# Fitting an antibody to a loop-rich patch of PPT2

The site on human lysosomal thioesterase PPT2 poses a mixed chemical problem. Its loops expose acidic side chains and backbone groups that need polar partners once water is displaced, while prolines and aromatic rings nearby offer nonpolar surface. An antibody Fv has to accommodate both.

Target sequence: SYKPVIVVHGLFDSSYSFRHLLEYINETHPGTVVTVLDLFDGRESLRPLWEQVQGFREAVVPIMAKAPQGVHLICYSQGGLVCRALLSVMDDHNVDSFISLSSPQMGQYGDTDYLKWLFPTSMRSNLYRICYSPWGQEFSICNYWHDPHHDDLYLNASSFLALINGERDHPNATVWRKNFLRVGHLVLIGGPDDGVITPWQSSFFGFYDANETVLEMEEQLVYLRDSFGLKTLLARGAIVRCPMAGISHTAWHSNRTLYETCIEPWLS

Starting Fv: VH: QVQLVQSGAEVKKPGSSVKVSCKASGGTFSNYAISWVRQAPGQGLEYLGYIIPEYGTANYNEKFKGRVTITADKSTSTAYMELSSLRSEDTAVYYCARGSKYFDWTPYYMDVWGQGTMVTVSS VL: DVVMTQSPLSLPVTLGQPASISCRSSQSLVHSDGNTYLYWFQQRPGQSPRRLIYKVSNRDSGVPDRFSGSGSGTDFTLKISRVEAEDVGVYYCMQGTYWPPTFGQGTKLEIK

Backbone model:
């Protein structure tokens, strides 16, 4: 039998969005128990990410307890950051494959319709004034906003991303790294036609330098210092990169070619 | 400087398959997208699909879905395009092209092109 | 698919005179990252395509400065300030903002 699968949705999202993914799993892995967590739906997805991590932790504990041989996580968009934080704070997780489906793992620096709706007079060049304030950090979007032109503000103000990346000192950093390293595989999925995640390479732990040149994962300080275990995972052969062009942000969980190429092989 | 050298011309019957190779030399291969584009006689350019050899990921223009398969062999720095169920309208020059270098993973740059492979489909 | 429309399709030019080729897309080519992924290719008779211009206006290495690209949104132009004999061939625009990449019909440049 196959390991259970837990699905964590993204910003302004709900469990219905994954109906096609569920169909694909049923076709290729019949009998697999799939749970799409129905927490922090819609506007609730704007709550601070640490609050979301706590809620999702409570939901996954009984599922993991019933599956001593392990589970898989499929985590979409903002949900991939929730899942990474879960793997860091849970010293008893039993996750084999962590499948990160177009998630802004190194942050976001792009104008989107959602940001225009929420902050209509702001642009990516000045959104740091809102996001790097205590008020701004109460919104999930700002918890992973990463302005490459205001790195000092990011490092000081980020209540979430700078902490889980080990970019700011934290007493639990060593324990978080140890917990995250218990994962069997880290599967990174994304591509240039996403249209929302900016830079799209954030899904692969790439990100802008101060000149907006994208540096890949292996060039990032967090990788070089092995702050939360990326270098260790890569050395084990545990990181799978599955870039795919031609898929928009809302289509990652409804594209059969993407599923067969990037997800299906990791659902043992 | 990198060069892409393609396999020789082919003559095929309708309903058969063709497999065209594209070998890279003089530069890096595996961490670049390798795209395939064709040009029917006297016609314009048409994008078929790509592969990124390092990751084994490929995607195809929907127009050719089910008939085209793009693969790569990292050890020989060679990409392959196979087109099945050939029709007379598949008669064309088939080109491979290399995508972006600077961790852009996009197949769209196509800054280095192979010499082309003529595939003729006739009975 | 994004439709790319070139004009003119045939362009006879006297040596030393300027030439201009227009390319229009069926939708904006501005990507969410702020870049516009519009390319120009040249195909000389009997040869493979060669990239001239990437991201609207950036010339590739080895491309003469008489070639320039401009435009924004949906309207783009390739200009040759003084046409030389070696410029004979077919010119294609291509968009790479949306999957799949799509090409214009081509503009055949000939010396009159």
């Amino acid at each position: 039998s196959y390991k259970p699968v837990i699905v964590v949705h993204g910003l302004f999202d709900s469990s219905y969005s994954f109906r096609h993914l569920l169909e694909y799993i049923n076709e290729t892995h019949p009998g697999t128990v799939v749970t799409v967590l129905d927490l922090f739906d819609g506007r609730e997805s704007l709550r601070p990410l640490w609050e979301q991590v706590q809620g999702f932790r409570e939901a996954v504990v009984p599922i993991m307890a019933k599956a001593p041989q392990g589970v898989h996580l499929i985590c979409y968009s903002q949900g991939g950051l929730v899942c990474r934080a879960l793997l860091s704070v849970m010293d008893d997780h039993n996750v084999d494959s962590f499948i990160s489906l177009s998630s802004p793992q190194m942050g976001q620096y792009g104008d989107t319709d959602y940001l225009k709706w929420l902050f209509p007079t702001s642009m990516r060049s000045n959104l740091y004034r809102i996001c790097y304030s205590p008020w701004g950090q109460e919104f999930s979007i700002c918890n992973y906003w990463h302005d490459p032109h205001h790195d000092d503000l990011y490092l000081n103000a980020s209540s979430f991303l700078a902490l889980i990346n080990g970019e700011r000192d934290h007493p639990n950093a060593t324990v978080w790294r140890k917990n995250f390293l218990r994962v069997g595989h880290l599967v990174l999925i994304g591509g240039p036609d996403d249209g929302v995640i900016t830079p799209w390479q954030s899904s692969f732990f790439g990100f802008y330098d101060a000149n907006e040149t994208v540096l890949e994962m292996e060039e990032q300080l967090v990788y070089l210092r092995d702050s939360f275990g990326l270098k260790t995972l890569l050395a084990r052969g545990a990181i799978v990169r599955c870039p795919m062009a031609g898929i928009s942000h809302t289509a990652w969980h409804s594209n059969r070619t993407l599923y067969e190429t990037c997800i299906e092989p990791w659902l043992s | 400087q990198v060069q892409l050298v393609q396999s020789g011309a082919e003559v095929k019957k309708p309903g058969s398959s063709v497999k065209v190779s594209c070998k890279a030399s003089g530069g890096t291969f595996s961490n670049y997208a390798i795209s395939w584009v064709r040009q029917a006689p006297g016609q314009g350019l048409e994008y078929l699909g790509y592969i990124i050899p390092e990751y084994g990921t490929a995607n195809y223009n929907e127009k050719f879905k089910g008939r085209v398969t793009i693969t790569a062999d990292k050890s020989t720095s060679t990409a392959y395009m196979e087109l099945s169920s050939l029709r007379s309208e598949d008669t064309a020059v088939y080109y491979c092209a290399r995508g972006s270098k600077y961790f852009d993973w996009t197949p769209y740059y196509m800054d280095v092109w192979g010499q082309g492979t003529m595939v003729t489909v006739s009975s | 698919d994004v439709v790319m429309t070139q004009s003119p399709l045939s362009l006879p030019v006297t040596l030393g005179q300027p030439a201009s080729i227009s390319c229009r897309s069926s939708q904006s080519l501005v990507h969410s990252d702020g870049n516009t992924y519009l390319y120009w290719f040249q195909q000389r008779p009997g040869q493979s395509p060669r990239r001239l211009i990437y991201k609207v206006s950036n010339r590739d290495s080895g491309v003469p400065d008489r070639f320039s690209g401009s435009g924004s949104g949906t309207d783009f132009t390739l200009k040759i300030s003084r046409v030389e004999a070696e410029d004979v061939g077919v010119y294609y625009c291509m968009q790479g903002t949306y999957w799949p990449p799509t090409f214009g019909q081509g503009t055949k440049l000939e010396i009159k």

Nothing here is measured: all structures and effects on binding are computed. Antibody residues carry H: for the heavy chain or L: for the light chain, and target residues have no prefix. Numbering is sequential along each chain and follows no antibody scheme.

At the start, CDR-H2 lies along the stretch from Arg241 to Ala245. CDR-H3 reaches Asp193, Trp200, Gln201, Phe204 and Glu216, and the light chain meets Pro192, Asp193, Ala245 and Gly246.

## 1. H:E54D

The swap shortens H:Glu54, a CDR-H2 residue with no lasting target contact. The variant ranks far below the start and is dropped. It has no reliably modelled position on PPT2, so contacts cannot explain why so small a change costs so much.

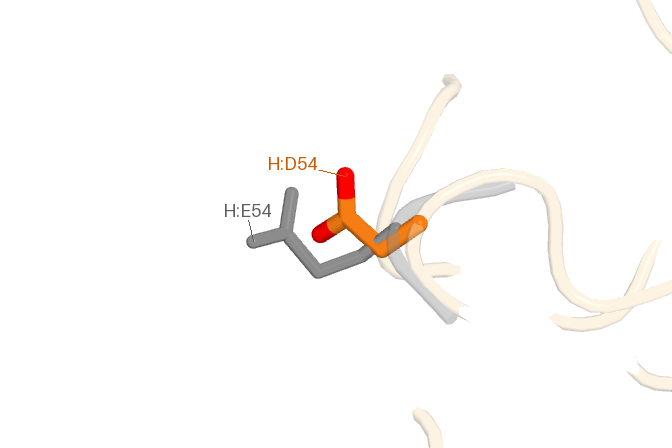
The H:E54D swap, with the old side chain gray and the new one orange; target residues, blue in close-ups, are too distant to appear here. Each close-up shows one of several predicted models, with close polar atoms joined by dashes; the text counts only contacts that most of the models share.

## 2. H:W105V and L:D33Q

H:Trp105 in CDR-H3 rests against Trp200 and Phe204, while L:Asp33 in CDR-L1 grazes Arg124, Thr198 and Tyr208. Replacing both brings a large predicted gain, making this the best design so far.

H:Val105 only brushes Trp200, but L:Gln33 lies against Pro199 and hydrogen-bonds to the Trp200 backbone. The L:Trp99 backbone also gains a hydrogen bond to Asp193. Glutamine's longer reach and donor group may help, as may removing a bulky ring, but the effects cannot be separated.

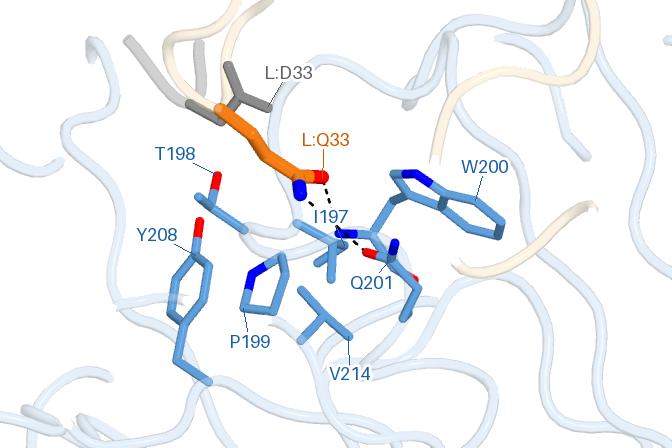
L:D33Q beside target residues Thr198, Pro199, Trp200 and Tyr208.

## 3. H:Y55E, L:H31L, L:S32L and L:Y98K

H:Tyr55 covers Arg241 and Pro243, L:His31 hydrogen-bonds to the Pro192 backbone, L:Ser32 touches Gly195, and L:Tyr98 skims Asp193. The variant is predicted to bind far more weakly and is set aside.

Its placement is too uncertain to assign new contacts. Losing an aromatic face in CDR-H2 and polar side chains in CDR-L1 is a plausible cause, though no single swap can be blamed.

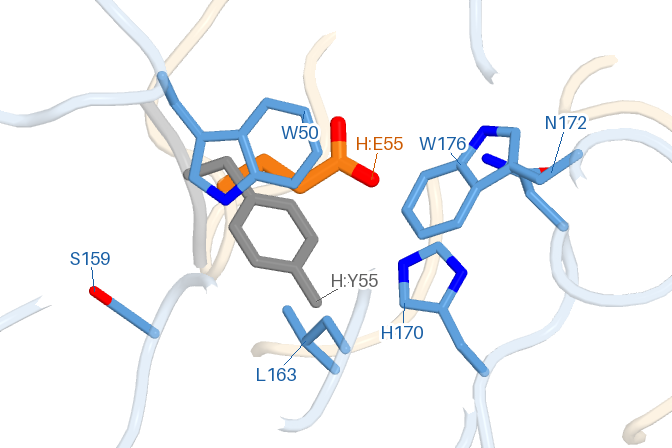
H:Y55E, with the earlier binder superposed on the variant, near target residues Trp50, Leu163, His170 and Trp176.

## 4. H:Y108L, L:S32Y and L:W99Q

H:Tyr108 hydrogen-bonds to Asp193 and touches Ala245, and L:Ser32 meets Gly195. L:Trp99 covers Ala245 and Gly246 while its backbone bonds to Asp193. The variant ranks lower and is not kept.

H:Leu108 makes no stable contact, and L:Gln99 keeps the packing without the backbone bond. L:Tyr32 spreads from Asp194 to Ile197, bonding to the latter's backbone. The lost hydrogen bonds to Asp193 may outweigh this added surface, since leucine has no donor to offer a carboxylate.

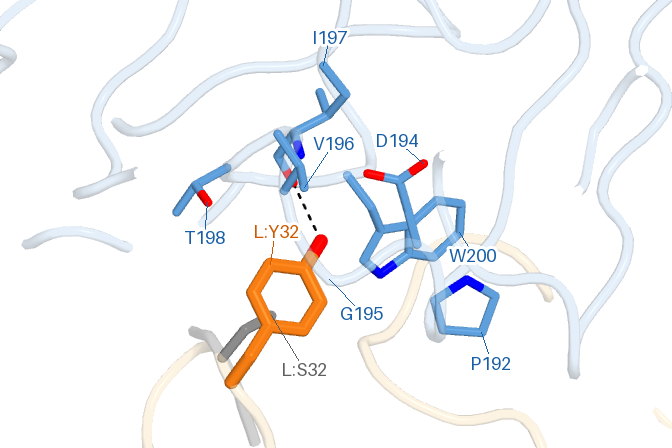
L:S32Y alongside target residues Asp194, Gly195, Val196 and Ile197.

## 5. H:E54I, H:V105S and L:Q33D

H:Glu54 has no regular partner on the target, H:Val105 brushes Trp200, and L:Gln33 engages Pro199 and the Trp200 backbone. Together the swaps are predicted to be severely damaging, and none is retained.

No dependable binding geometry emerges. Both variants that replace H:Glu54 share this result, hinting at an indirect role for it, although here the other swaps could be responsible.

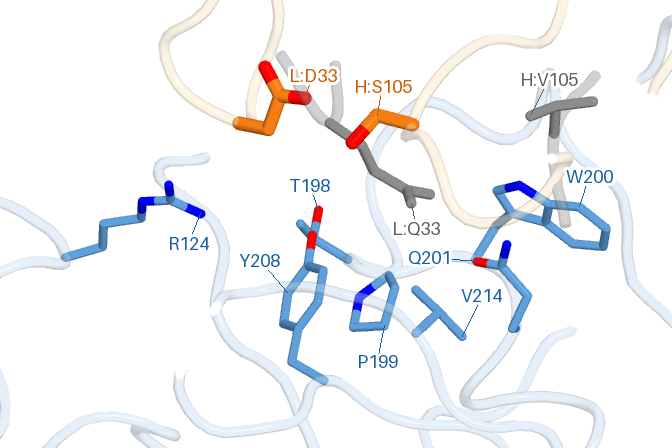
L:Q33D and H:V105S with target residues Arg124, Pro199, Trp200 and Tyr208.

## 6. H:V105W, L:Q33D and L:Y98R

H:Val105, at the edge of Trp200, and L:Gln33, on Pro199 and Trp200, revert to their starting identities. Arginine replaces L:Tyr98, which skims Asp193. The result is a large predicted loss, so variant 2 stands.

H:Trp105 and L:Asp33 make only glancing contacts, L:Arg98 holds none, and the bond from L:Trp99 to Asp193 disappears. Undoing the earlier gain probably explains much of the drop, while the arginine's share is unknown.

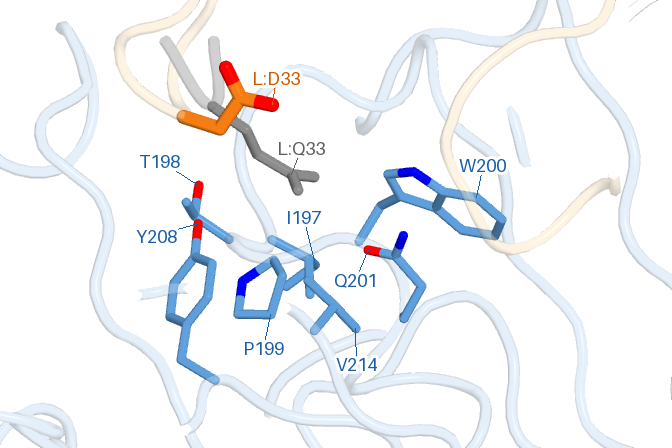
L:Q33D near target residues Thr198, Pro199, Trp200 and Tyr208.

## 7. H:A33Y, H:Y102W, H:V105H, L:H31R and L:Q33D

H:Ala33 in CDR-H1 has no consistent contact, H:Tyr102 rests on Pro243, and H:Val105 brushes Trp200. L:His31 bonds to the Pro192 backbone, and L:Gln33 engages Pro199 and Trp200. This variant is predicted to bind more tightly and becomes the best design so far.

H:Trp102 spans Trp200, Phe204, Arg241 and Pro243, H:Tyr33 reaches Ala245, and H:His105 grazes Gln201. L:Arg31 keeps the Pro192 bond and adds a salt bridge to Asp193. The L:Asp33 backbone bonds to Arg124, and L:Ser32 now meets Gly110, Asp111 and Thr198.

A broad indole suits the nonpolar patch and a cation suits the acidic loop, so both are plausible contributors, though neither is isolated. Glutamine at L:33 is evidently dispensable in this setting.

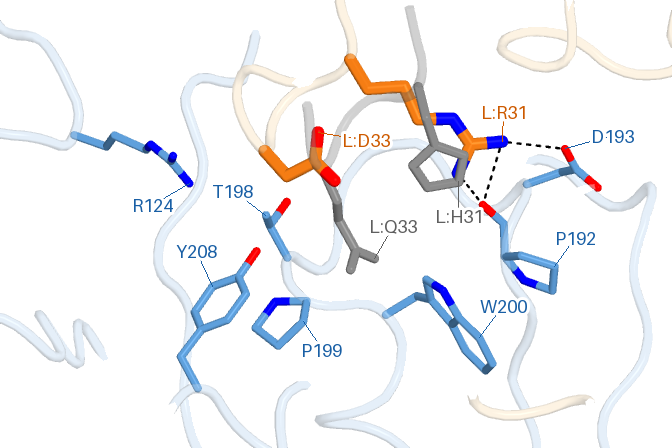
L:Q33D and L:H31R with target residues Arg124, Pro192, Asp193 and Trp200.

## 8. H:H105S, L:S32N and L:D33R

H:His105 grazes Gln201, and the L:Asp33 backbone bonds to Arg124. L:Ser32 touches Gly110, bonds to Thr198 and pairs backbone to backbone with Asp111. The swaps are predicted to be tolerated, with no gain, and are not adopted.

H:Ser105 skims Pro192 and Trp200, and L:Asn32 bonds to the Gly195 backbone. L:Arg33 lies on Thr198 and bonds to Tyr208, but brings its positive charge close to Arg124. The new bonds may roughly offset that repulsion and the lost contacts.

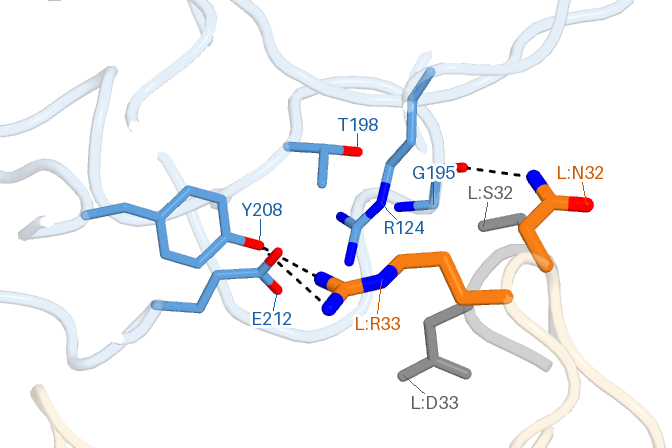
L:S32N and L:D33R, with the earlier binder superposed, among target residues Arg124, Gly195, Thr198 and Tyr208.

## 9. L:S32Y and L:T97S

L:Ser32 contacts Gly110, Asp111 and Thr198, while L:Thr97 in CDR-L3 just reaches Asp193. The variant ranks about level, leaving variant 7 in place.

L:Tyr32 lies over Gly195 and Val196 and bonds to the Ile197 backbone, and L:Ser97 remains marginal. One set of loop contacts seems to substitute for another. This also suggests that the loss in variant 4 comes from its other swaps, although the backgrounds differ.

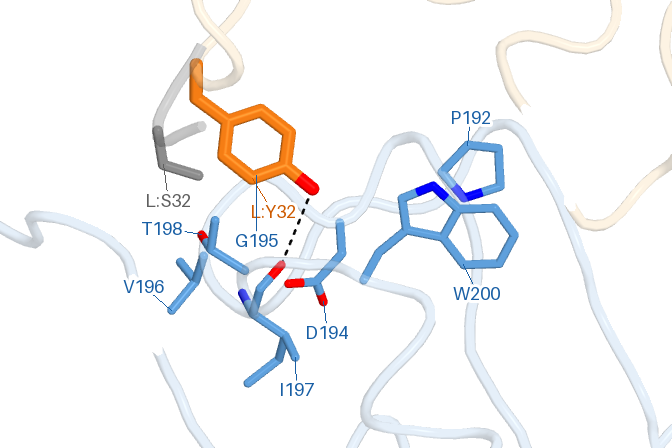
L:S32Y next to target residues Gly195, Val196, Ile197 and Thr198.

## 10. H:T106S and H:M110F

Neither H:Thr106 nor H:Met110, both in CDR-H3, touches the target consistently. Predicted binding is essentially unchanged, and the swaps are left behind.

The new side chains also lack steady partners. H:Tyr108 loses its hold on Asp193 at no evident cost, perhaps because L:Arg31 still pairs with that carboxylate.

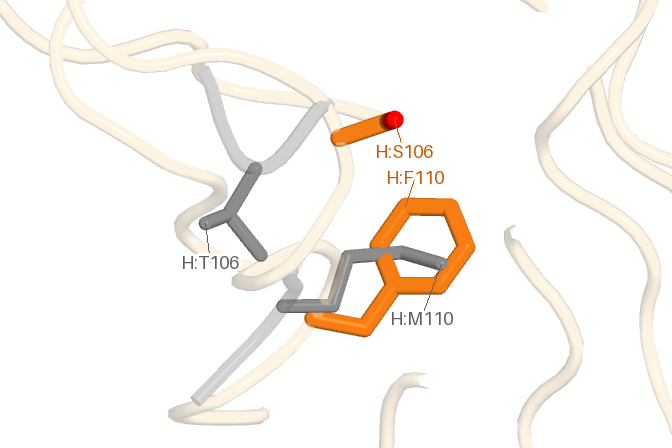
H:T106S and H:M110F, with no target residue near enough to draw.

## 11. H:D104E and H:T106S

H:Asp104 lightly touches Trp200 and Gln201, and H:Thr106 has no lasting contact. The pair gives a slight predicted gain and is carried forward.

H:Glu104 only grazes Gln201, while H:Ser106 settles against Pro192. H:Pro107 gains contact with Ala245 and L:Arg31 packs against Asp193, but H:Tyr33 leaves Ala245 and H:Thr57 stops packing on Pro243. A small adjustment of the loop may account for the benefit, which cannot be assigned to either swap.

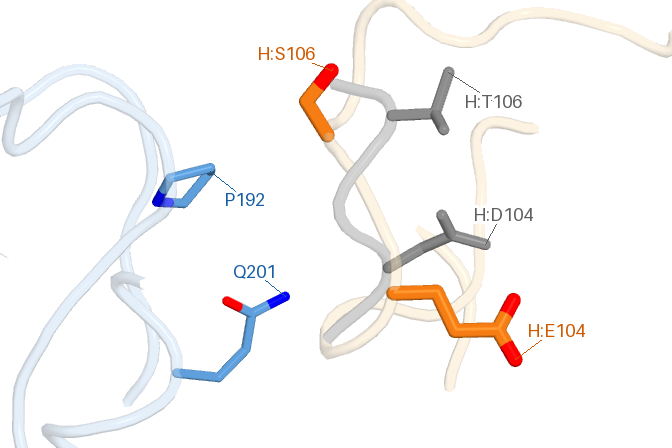
H:D104E and H:T106S with target residues Pro192 and Gln201.

## 12. H:F103M and L:R31N

H:Phe103 rests on Glu216 and bonds through its backbone to Gln201. L:Arg31 holds the Pro192 backbone and forms the salt bridge to Asp193. The variant ranks far lower and is discarded.

It cannot be placed on the target with confidence. Methionine lacks the flat ring of phenylalanine, and asparagine lacks the reach and charge of arginine, so either or both could explain the loss.

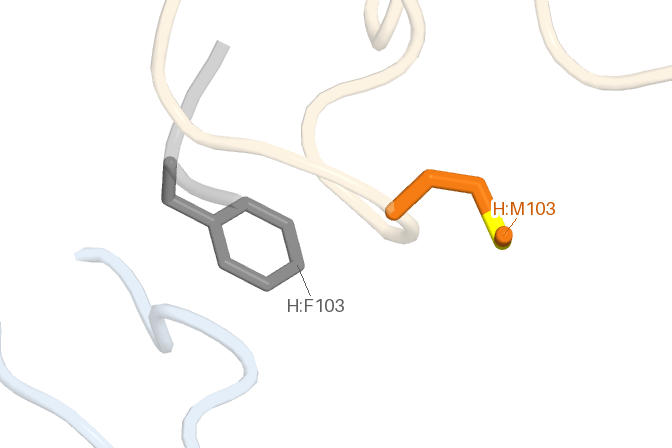
H:F103M, with the earlier binder superposed and no target residue within drawing distance.

## 13. H:K101R

H:Lys101 in CDR-H3 has no stable target partner. The swap is predicted to be neutral, and variant 11 remains the best design so far.

H:Arg101 keeps the charge and likewise finds no partner. H:Tyr33 regains Ala245 while L:Arg31 loses its salt bridge, which suggests that this ion pair is not essential on its own.

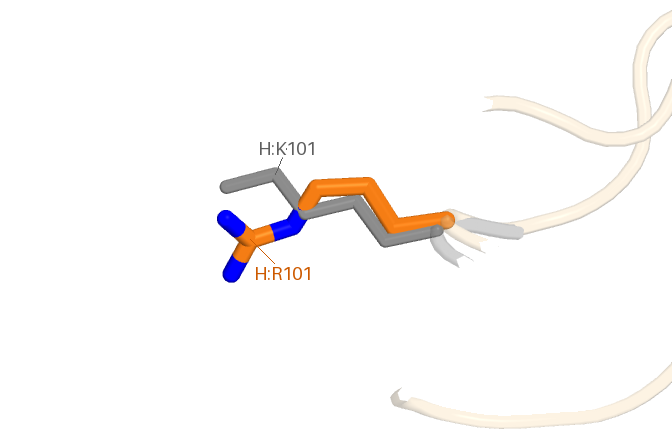
H:K101R, with no target residue close enough to show.

## 14. H:E104D and L:S32T

H:Glu104 grazes Gln201, and L:Ser32 engages Gly110, Asp111 and Thr198. The variant ranks about the same and is not taken up.

L:Thr32 preserves serine's hydrogen bonds and adds packing against Asp111 and Thr112, while H:Asp104 skims Trp200 and Gln201. Both swaps conserve their functional groups, which probably explains the indifference.

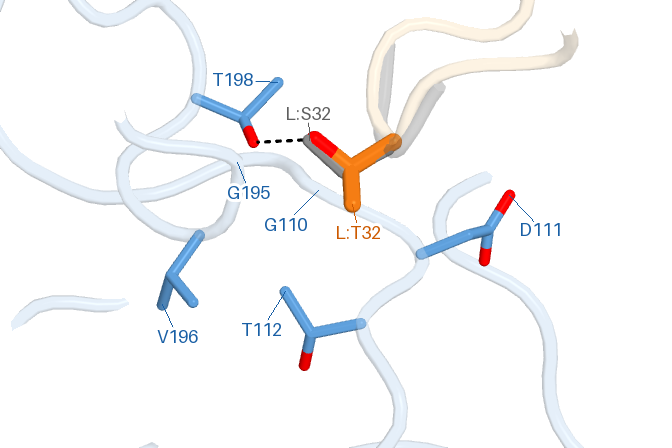
L:S32T among target residues Gly110, Asp111, Thr112 and Thr198.

## The resulting design

Variant 11 is the overall best, ranking far above the start with a confidently predicted interface. It carries H:A33Y, H:Y102W, H:D104E, H:W105H, H:T106S and L:H31R.

Final Fv: VH: QVQLVQSGAEVKKPGSSVKVSCKASGGTFSNYYISWVRQAPGQGLEYLGYIIPEYGTANYNEKFKGRVTITADKSTSTAYMELSSLRSEDTAVYYCARGSKWFEHSPYYMDVWGQGTMVTVSS VL: DVVMTQSPLSLPVTLGQPASISCRSSQSLVRSDGNTYLYWFQQRPGQSPRRLIYKVSNRDSGVPDRFSGSGSGTDFTLKISRVEAEDVGVYYCMQGTYWPPTFGQGTKLEIK

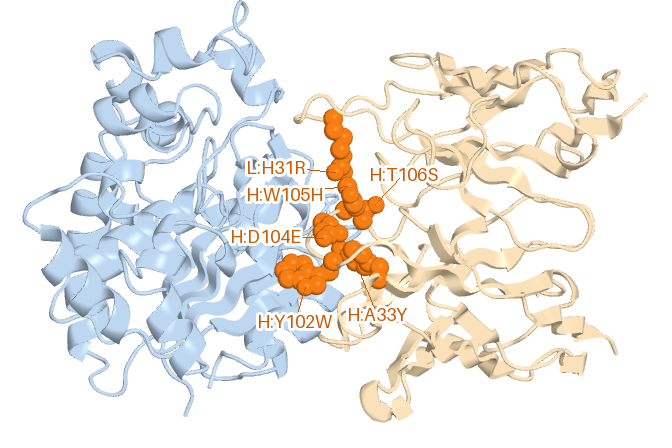
The whole final complex, with PPT2 pale blue, the Fv pale orange and side chains that differ from the start as orange spheres.

## What PPT2 asks of a binder

The predictions favor aromatic cover across the site: H:Trp102 over Trp200, Phe204, Arg241 and Pro243, H:Tyr55 on Arg241 and Pro243, and H:Phe103 against Glu216. Polar groups on H:Tyr50, H:Thr57 and H:Asn59 satisfy the exposed backbone at Pro243 and Ala245, though these positions are never varied.

Around Pro192 and Asp193, the favored designs supply hydrogen-bond donors through L:Arg31 and H:Tyr108, even if individual bonds can lapse without penalty. L:32 accepts serine, threonine, asparagine or tyrosine, all capable of hydrogen bonding, and the choice at L:33 appears to depend on its neighbors.

The predictions argue against shortening H:Glu54, despite its lack of contacts. More tentatively, because the evidence comes from combined swaps, they disfavor tryptophan at H:105, removing the rings at H:55 or H:103, leucine or asparagine at L:31, and replacing H:Tyr108 and L:Trp99 together.